# Designing a minibinder for a bacterial polymerase beta nucleotidyltransferase domain-containing protein

Target sequence: MTQRKISPKIKEITEKIVKEFQPEKIILFGSFAYGKPKPSSDIDLLIIKKSKKRKVERIKEVLMKVESDIPLGPVVYTPKEIQERLDLGDFFFQSIFKKGKLLYEK

Starting binder: MKEKFIKLFSKIKELLKKDKGKNIYQRIFRALFKMFQAAGHGQTFDPDLLDMLEEFYEDFKSYLRKKQ

Predicted complex (target, then binder):
């Protein structure tokens, strides 16, 4: 983490997501995980959760139900979808699992 | 990369310019755009991503009409 003041807020957001959605895993990626965050930076989160909803609806639900002073950038995939992306060599997800910070795992 | 993605992203960017403030649609778009950029870079492509962009575009247009 780049700043001590951001870490407690990320922990608080993680706890809200766990309580509301009971996901399998949450991984922090992007500037707060391995970049240089700016005051306008989003907290980018990969949320792995079983769901029958369409992916856009999953994102919208997190943004509507989880309030945060710092804007969230959630991406929500099922465990099966993640495995499929990794098997195909999807660079986006490979980078997250290689360089991201695990925030929660069931 | 499919030409449909590029056209949809252009249309969405135009709508975002007309919206004065930050909103949920800007955040959803940024998430989708990050996924699209990675797909282009890695040469792999989530087949649902086009459907996600079309769904988002229609939802965002509806939101803007009601906001007026």
């Amino acid at each position: 983490m780049t700043q001590r003041k951001i870490s407690p807020k990320i922990k608080e957001i993680t706890e809200k997501i766990v309580k509301e959605f009971q996901p399998e895993k949450i991984i922090l990626f992007g500037s707060f995980a391995y970049g240089k965050p700016k005051p306008s930076s989003d907290i980018d989160l990969l949320i792995i959760k079983k769901s029958k909803k369409r992916k856009v609806e999953r994102i919208k639900e997190v943004l509507m139900k989880v309030e945060s002073d710092i804007p969230l950038g959630p991406v929500v995939y099922t465990p099966k979808e993640i495995q499929e992306r990794l098997d195909l060599g999807d660079f986006f997800f490979q980078s997250i699992f290689k360089k991201g910070k695990l925030l929660y795992e069931k | 990369m499919k030409e449909k993605f590029i056209k949809l992203f252009s249309k969405i960017k135009e709508l975002l310019k007309k919206d004065k403030g930050k909103n949920i649609y800007q955040r959803i778009f940024r998430a989708l755009f990050k996924m699209f950029q990675a797909a282009g870079h890695g040469q792999t492509f989530d087949p649902d991503l086009l459907d996600m962009l079309e769904e988002f575009y229609e939802d965002f247009k509806s939101y803007l009409r009601k906001k007026q």

Every structure and binding outcome here comes from computation rather than experiment.

1. What happens with Y25->H and M52->Q? In the binder's second helix, Y25 grazes target K60, while M52 in the third rests against target K55 and V56. Predicted binding is essentially unchanged, so the starting binder remains the current lead. H25 has no stable partner, but Q52 keeps methionine's contacts, adds target R54 and hydrogen bonds to the backbone of K55 and V56. A polar side chain seems acceptable here.

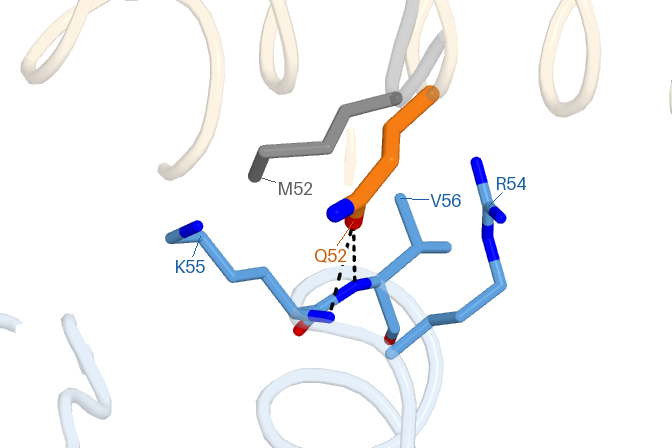
M52->Q beside target R54, K55 and V56, with the old side chain in gray, the new one in orange and target residues in blue. Only one of the repeated predictions is pictured each time, with dashes for its possible hydrogen bonds; only those that persist from model to model count as bonds in the text.

2. How does the second helix respond to Y25->V and A31->D? Y25 brushes target K60, and A31 sits lightly against target I59, P74 and V75. The result is a predicted loss. The design has no reliable placement on the target, so its contacts are unknown. Burying a charge among nonpolar residues could be costly, though the valine may also contribute.

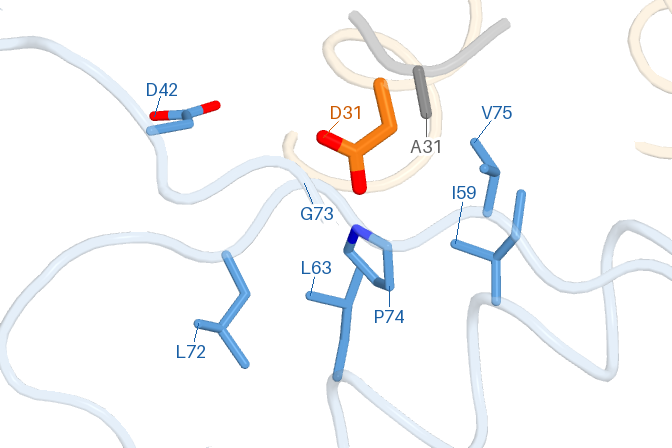
A31->D with target I59, L63, G73, P74 and V75.

3. What about Y25->K with R27->I? Y25 has only its glancing contact with target K60, while nearby R27 lies against target L63. A large predicted loss follows, with no trustworthy model of the complex. The new lysine might repel target K60, and isoleucine lacks arginine's reach, but the two effects cannot be separated.

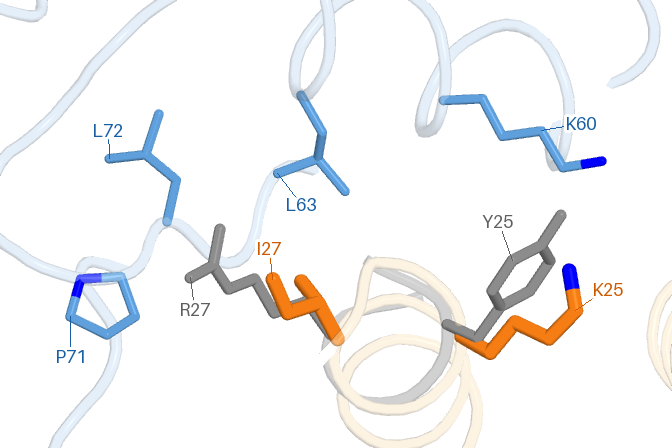
R27->I and Y25->K near target K60, L63, P71 and L72.

4. Where do K34->A and M52->R take the design? Binder K34, in the second helix, forms a salt bridge with target D44, and M52 leans on target K55 and V56. Together they bring a large predicted loss and leave the binding position uncertain. Alanine cannot make the bridge, and arginine would bring positive charge toward target R54 and K55. Either could be responsible.

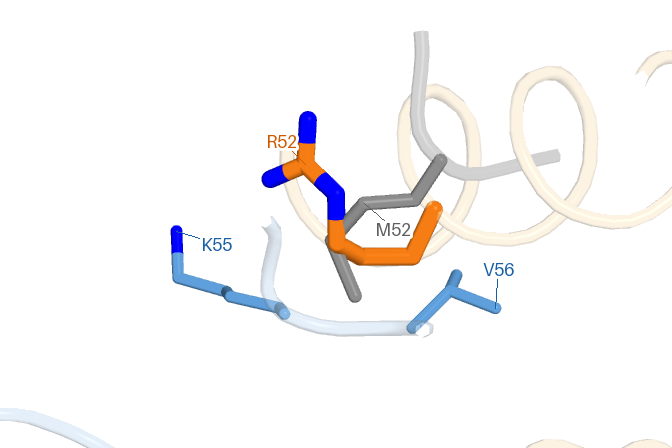
M52->R with target K55 and V56.

5. What comes of R30->Y and F45->M? R30, in the second helix, pairs with the charge of target D42. F45, in the following loop, just reaches target R85. The prediction holds level. Y30 only skims D42, M45 has no lasting contact, and binder Q43 now meets target F91. The bridge from position 30 appears dispensable.

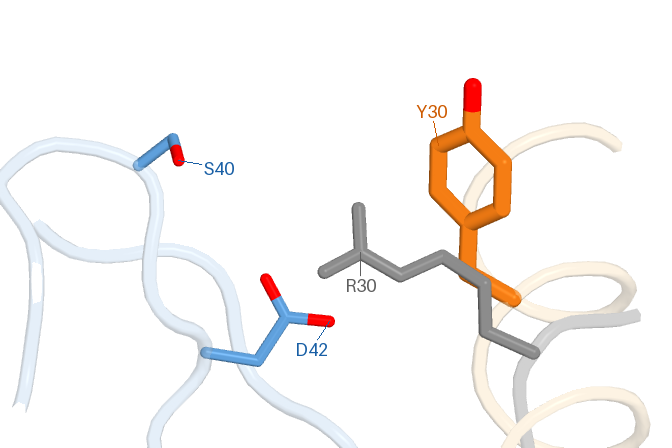
R30->Y near target S40 and D42.

6. How do R27->H and G42->N fare? Binder R27 rests on target L63, and the loop glycine has a faint contact with target F91. There is neither a predicted gain nor a loss. H27 settles against target P71 instead, and N42 sits more fully on F91. Both positions seem able to adjust their packing with little net effect.

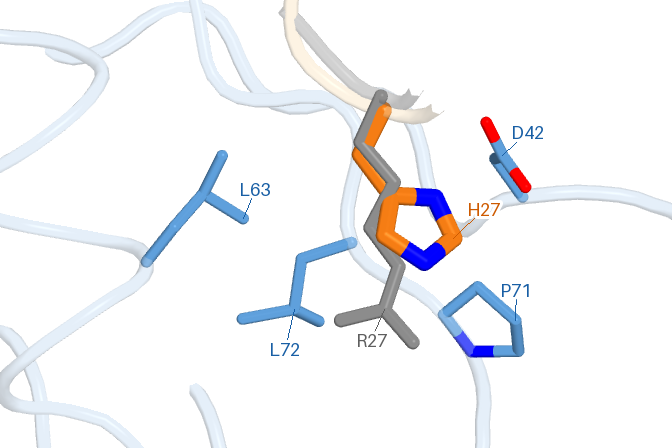
R27->H among target D42, L63, P71 and L72.

7. What if the second helix takes I28->K and M35->R? I28 nestles against target I59 and K60, while M35 covers target V75, Y77 and F92. This design shows a large predicted loss and cannot be placed with confidence. Lysine would put a charge against nonpolar I59 and beside positive K60, a plausible penalty, but this pair alone cannot tell us which mutation matters.

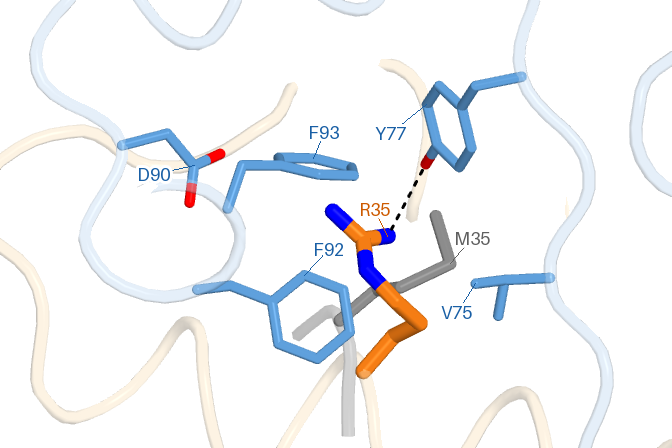
M35->R with target V75, Y77, D90, F92 and F93.

8. What do two tyrosines, K34->Y and E55->Y, do? K34 bridges to target D44. Binder E55, in the third helix, contacts target R54 and V56, forming a salt bridge with R54 but lying near the like charge of target E57. Predicted binding stays about the same. Y34 rests on target F92, while Y55 keeps the packing and hydrogen bonds to E57. These new contacts may offset the lost bridges.

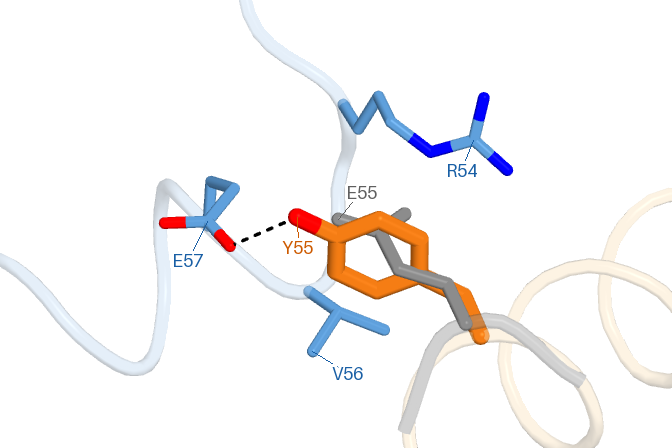
E55->Y beside target R54, V56 and E57.

9. How does the third helix handle M52->E and D59->W? M52 lies on target K55 and V56, and binder D59 makes a salt bridge with target K60. The prediction hardly moves. E52 hydrogen bonds to the backbone of K55 and V56 and takes over the bridge to K55 from binder D48. W59 finds no steady partner. Negative charge seems to fit position 52, though the pair brings no net benefit.

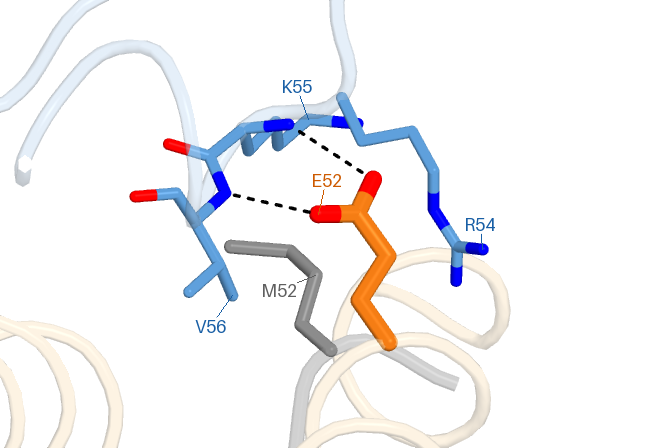
M52->E beside target R54, K55 and V56.

10. What follows from R30->E and D46->E? R30 bridges to target D42. Binder D46, in the loop, hydrogen bonds to target Y77 and both packs and pairs with target R85. Predicted binding is about even with the current lead. Yet E30 now sits near the like charge of D42, and E46 holds no regular contact. The contacts do not explain this tolerance.

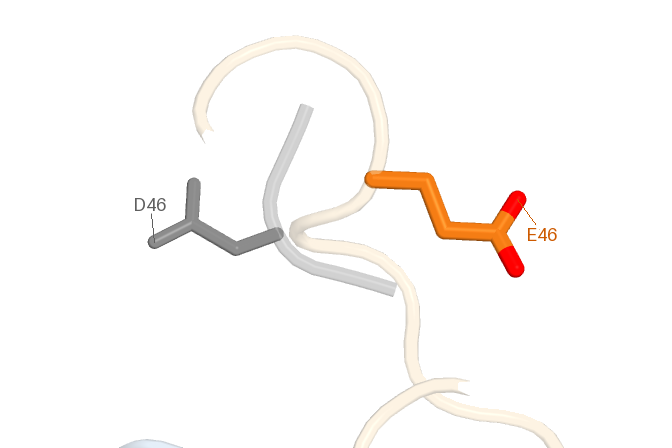
D46->E, shown with the old binder laid onto the new pose and no target residue close enough to draw.

11. What is the effect of P47->F and D48->Q, at the start of the third helix? P47 grazes target R85, and D48 forms a salt bridge with target K55. Overall, the prediction is little changed. F47 makes no persistent contact, while Q48 hydrogen bonds to R85. Trading one polar partner for another appears acceptable at position 48.

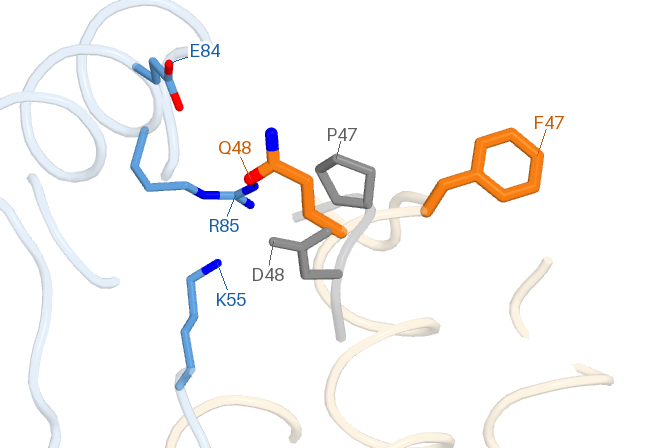
D48->Q and P47->F near target K55, E84 and R85.

12. How do I24->Y and M52->L compare with the current lead? I24, early in the second helix, rests on target L63 and M64, and M52 on target K55 and V56. They produce a predicted loss, without a dependable bound structure. Tyrosine may be too bulky at 24, or branched leucine may fit less easily at 52 than methionine, glutamine and glutamate do.

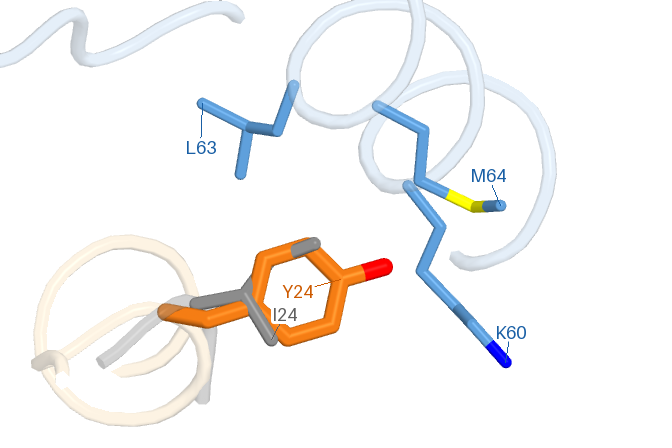
I24->Y with target K60, L63 and M64.

13. What about F45->L alongside M52->R? Binder F45 only skims target R85, and M52 contacts target K55 and V56. A predicted loss results, and the binder's position is again uncertain. Both designs with R52 have now lost ground with different companion mutations. That points toward repulsion from target R54 and K55, without proving it.

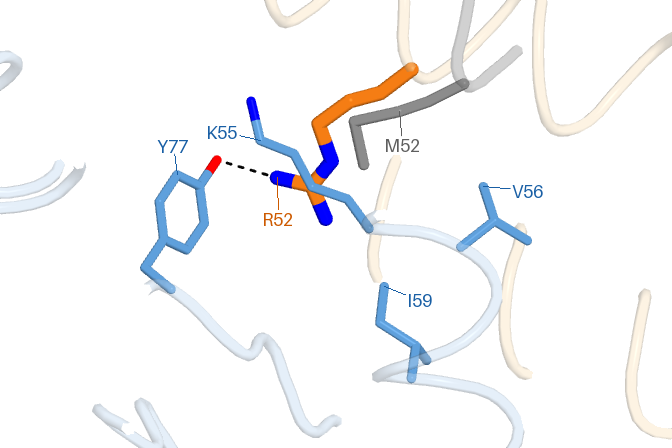
M52->R with target K55, V56, I59 and Y77.

14. What does reversing two charges, R30->D and D46->R, do? Binder R30 pairs with target D42, while D46 engages target Y77 and R85. No clear predicted gain or loss emerges. D30 has no stable contact. R46 lies near positive R85 but forms a salt bridge with target D90, and binder D48 picks up the hydrogen bond to Y77. With both charges available, this patch may accommodate either sign.

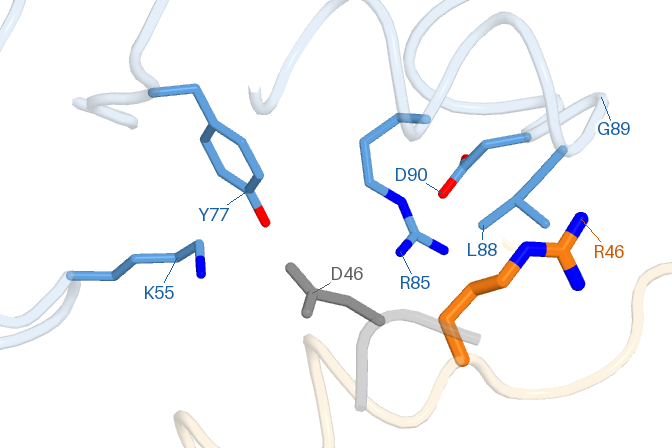
D46->R among target K55, Y77, R85 and D90.

15. How does M35->R fare with G42->K? M35 lies across target V75, Y77 and F92, and binder G42 brushes target F91. The pair gives a predicted gain and becomes the current lead. R35 still packs on F92, hydrogen bonds to Y77 and bridges to target D90, despite nearby target R85. Binder D48 also bonds to Y77. Since K42 has no steady contact, arginine's mix of packing and polar bonding is the likelier cause. This also casts suspicion on I28->K in design 7.

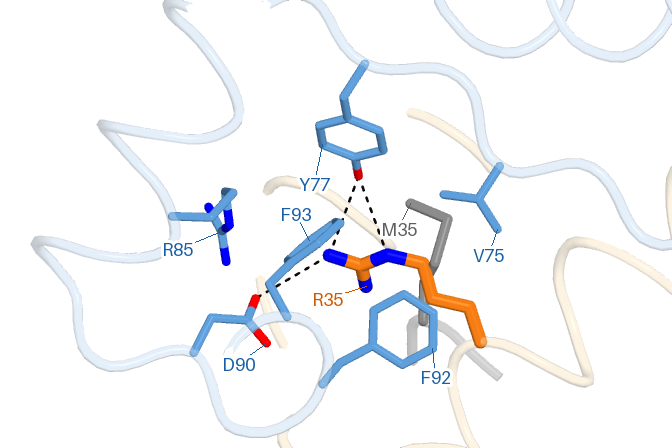
M35->R among target V75, Y77, R85, D90, F92 and F93.

16. What do K17->E and A31->I bring? K17, in the binder's first helix, has no regular target contact, and A31 lightly meets target I59, G73 and P74. This is a predicted gain, and both mutations join the current lead. E17 stays off the interface, while I31 packs against G73 and P74. Binder R35 loses its bridge to target D90, and I28 its contact with I59. Isoleucine probably fills space that alanine left open, though an indirect effect of E17 is possible.

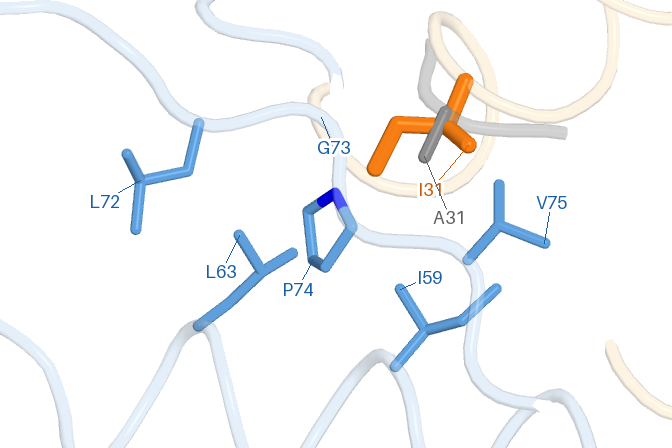
A31->I with target I59, L63, G73, P74 and V75.

17. Where do R27->E and L49->D lead? R27 rests on target L63, while L49, in the third helix, has no consistent target partner. The design takes a predicted loss. E27 scarcely reaches L63, and D49 makes no steady contact. Binder R35 regains its bridge to target D90, but R35 and D48 both lose their hydrogen bonds to target Y77. Aspartate might disturb the binder's own packing, although either mutation could cause the shift.

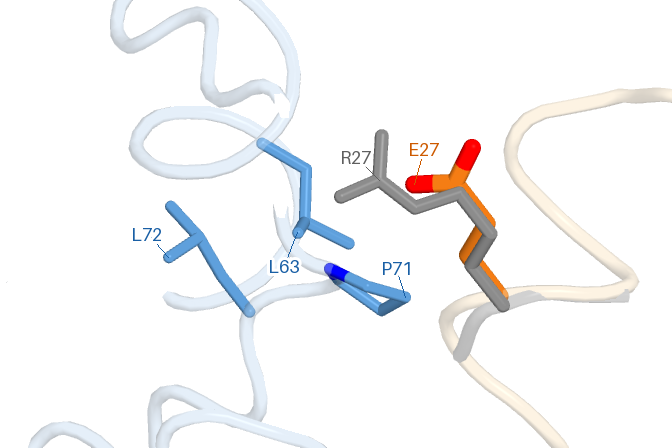
R27->E near target L63, P71 and L72.

18. What happens with I24->M and R35->W? I24 contacts target K60, L63 and M64. R35 packs against target Y77, F92 and F93 and hydrogen bonds to Y77. The outcome is a large predicted loss. Both new side chains keep the same packing partners, but W35 makes no hydrogen bond to Y77, and binder D48 loses its hold on Y77 and target R85. Bulky tryptophan may disrupt this polar network, though M24 cannot be ruled out.

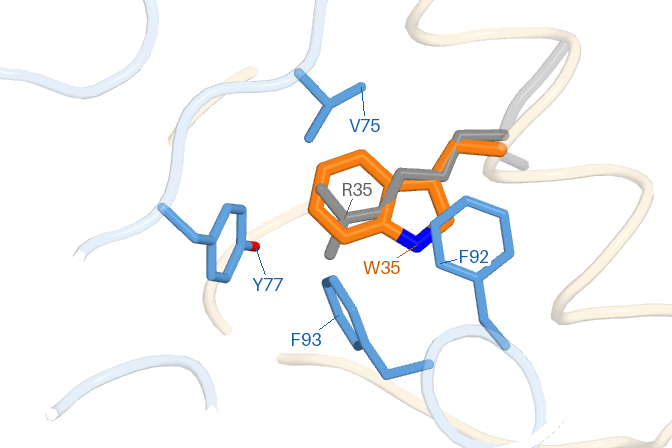
R35->W with target V75, Y77, F92 and F93.

19. What does the exchange L32->F and F56->L do? L32, in the second helix, grazes target I59, and binder F56, in the third, rests on target V56. A predicted gain makes this the current lead. F32 packs on both V56 and I59, L56 keeps its contact with V56, and binder I28 returns to I59, while Y25 loses a hydrogen bond to target K60. Moving the aromatic ring seems to cover this nonpolar patch better, with the credit belonging to the pair.

The best design overall is design 19, carrying K17->E, A31->I, L32->F, M35->R, G42->K and F56->L. It shows a large predicted gain over the start, with a confidently modelled interface.

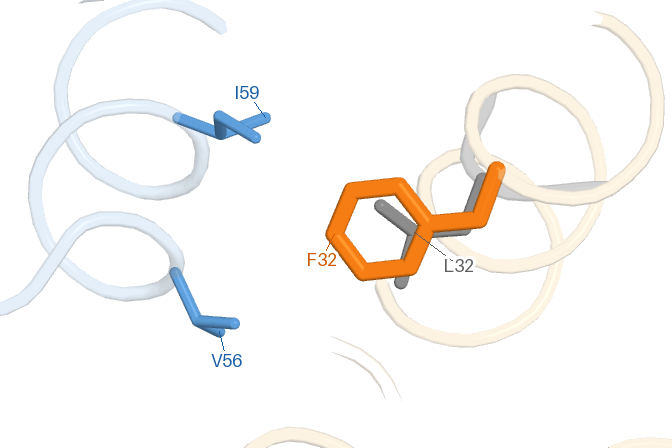
L32->F beside target V56 and I59.

Final binder: MKEKFIKLFSKIKELLEKDKGKNIYQRIFRIFFKRFQAAGHKQTFDPDLLDMLEELYEDFKSYLRKKQ

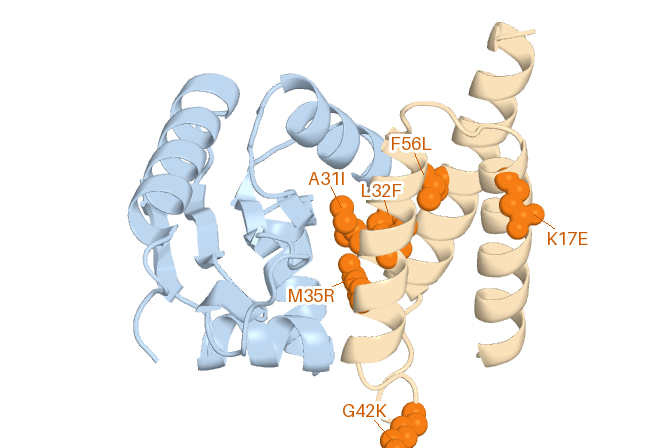
The whole final complex, with the target in pale blue, the binder in pale orange and side chains that differ from the start as orange spheres.

So what does this target want? The predictions favor nonpolar coverage of its V56, I59 and L63 and the neighboring G73, supplied by binder I24, I28, I31, F32 and L56. At target Y77, F92 and F93, they favor a long side chain that both packs and hydrogen bonds, as binder R35 does, with binder D48 also engaging target Y77 and R85.

Around that center, binder R30 and K34 pair with target D42, K34 with target D44, E55 with target R54, and D59 with target K60. Each of these binder residues can be replaced in some design with little predicted cost. Position 52 accepts methionine, glutamine or glutamate.

The predictions argue against charges at binder positions 28 and 31, arginine at 52 and tryptophan at 35, and suggest care in replacing I24, R27 or L49. Each warning comes from paired mutations, so it marks a suspect rather than an established cause.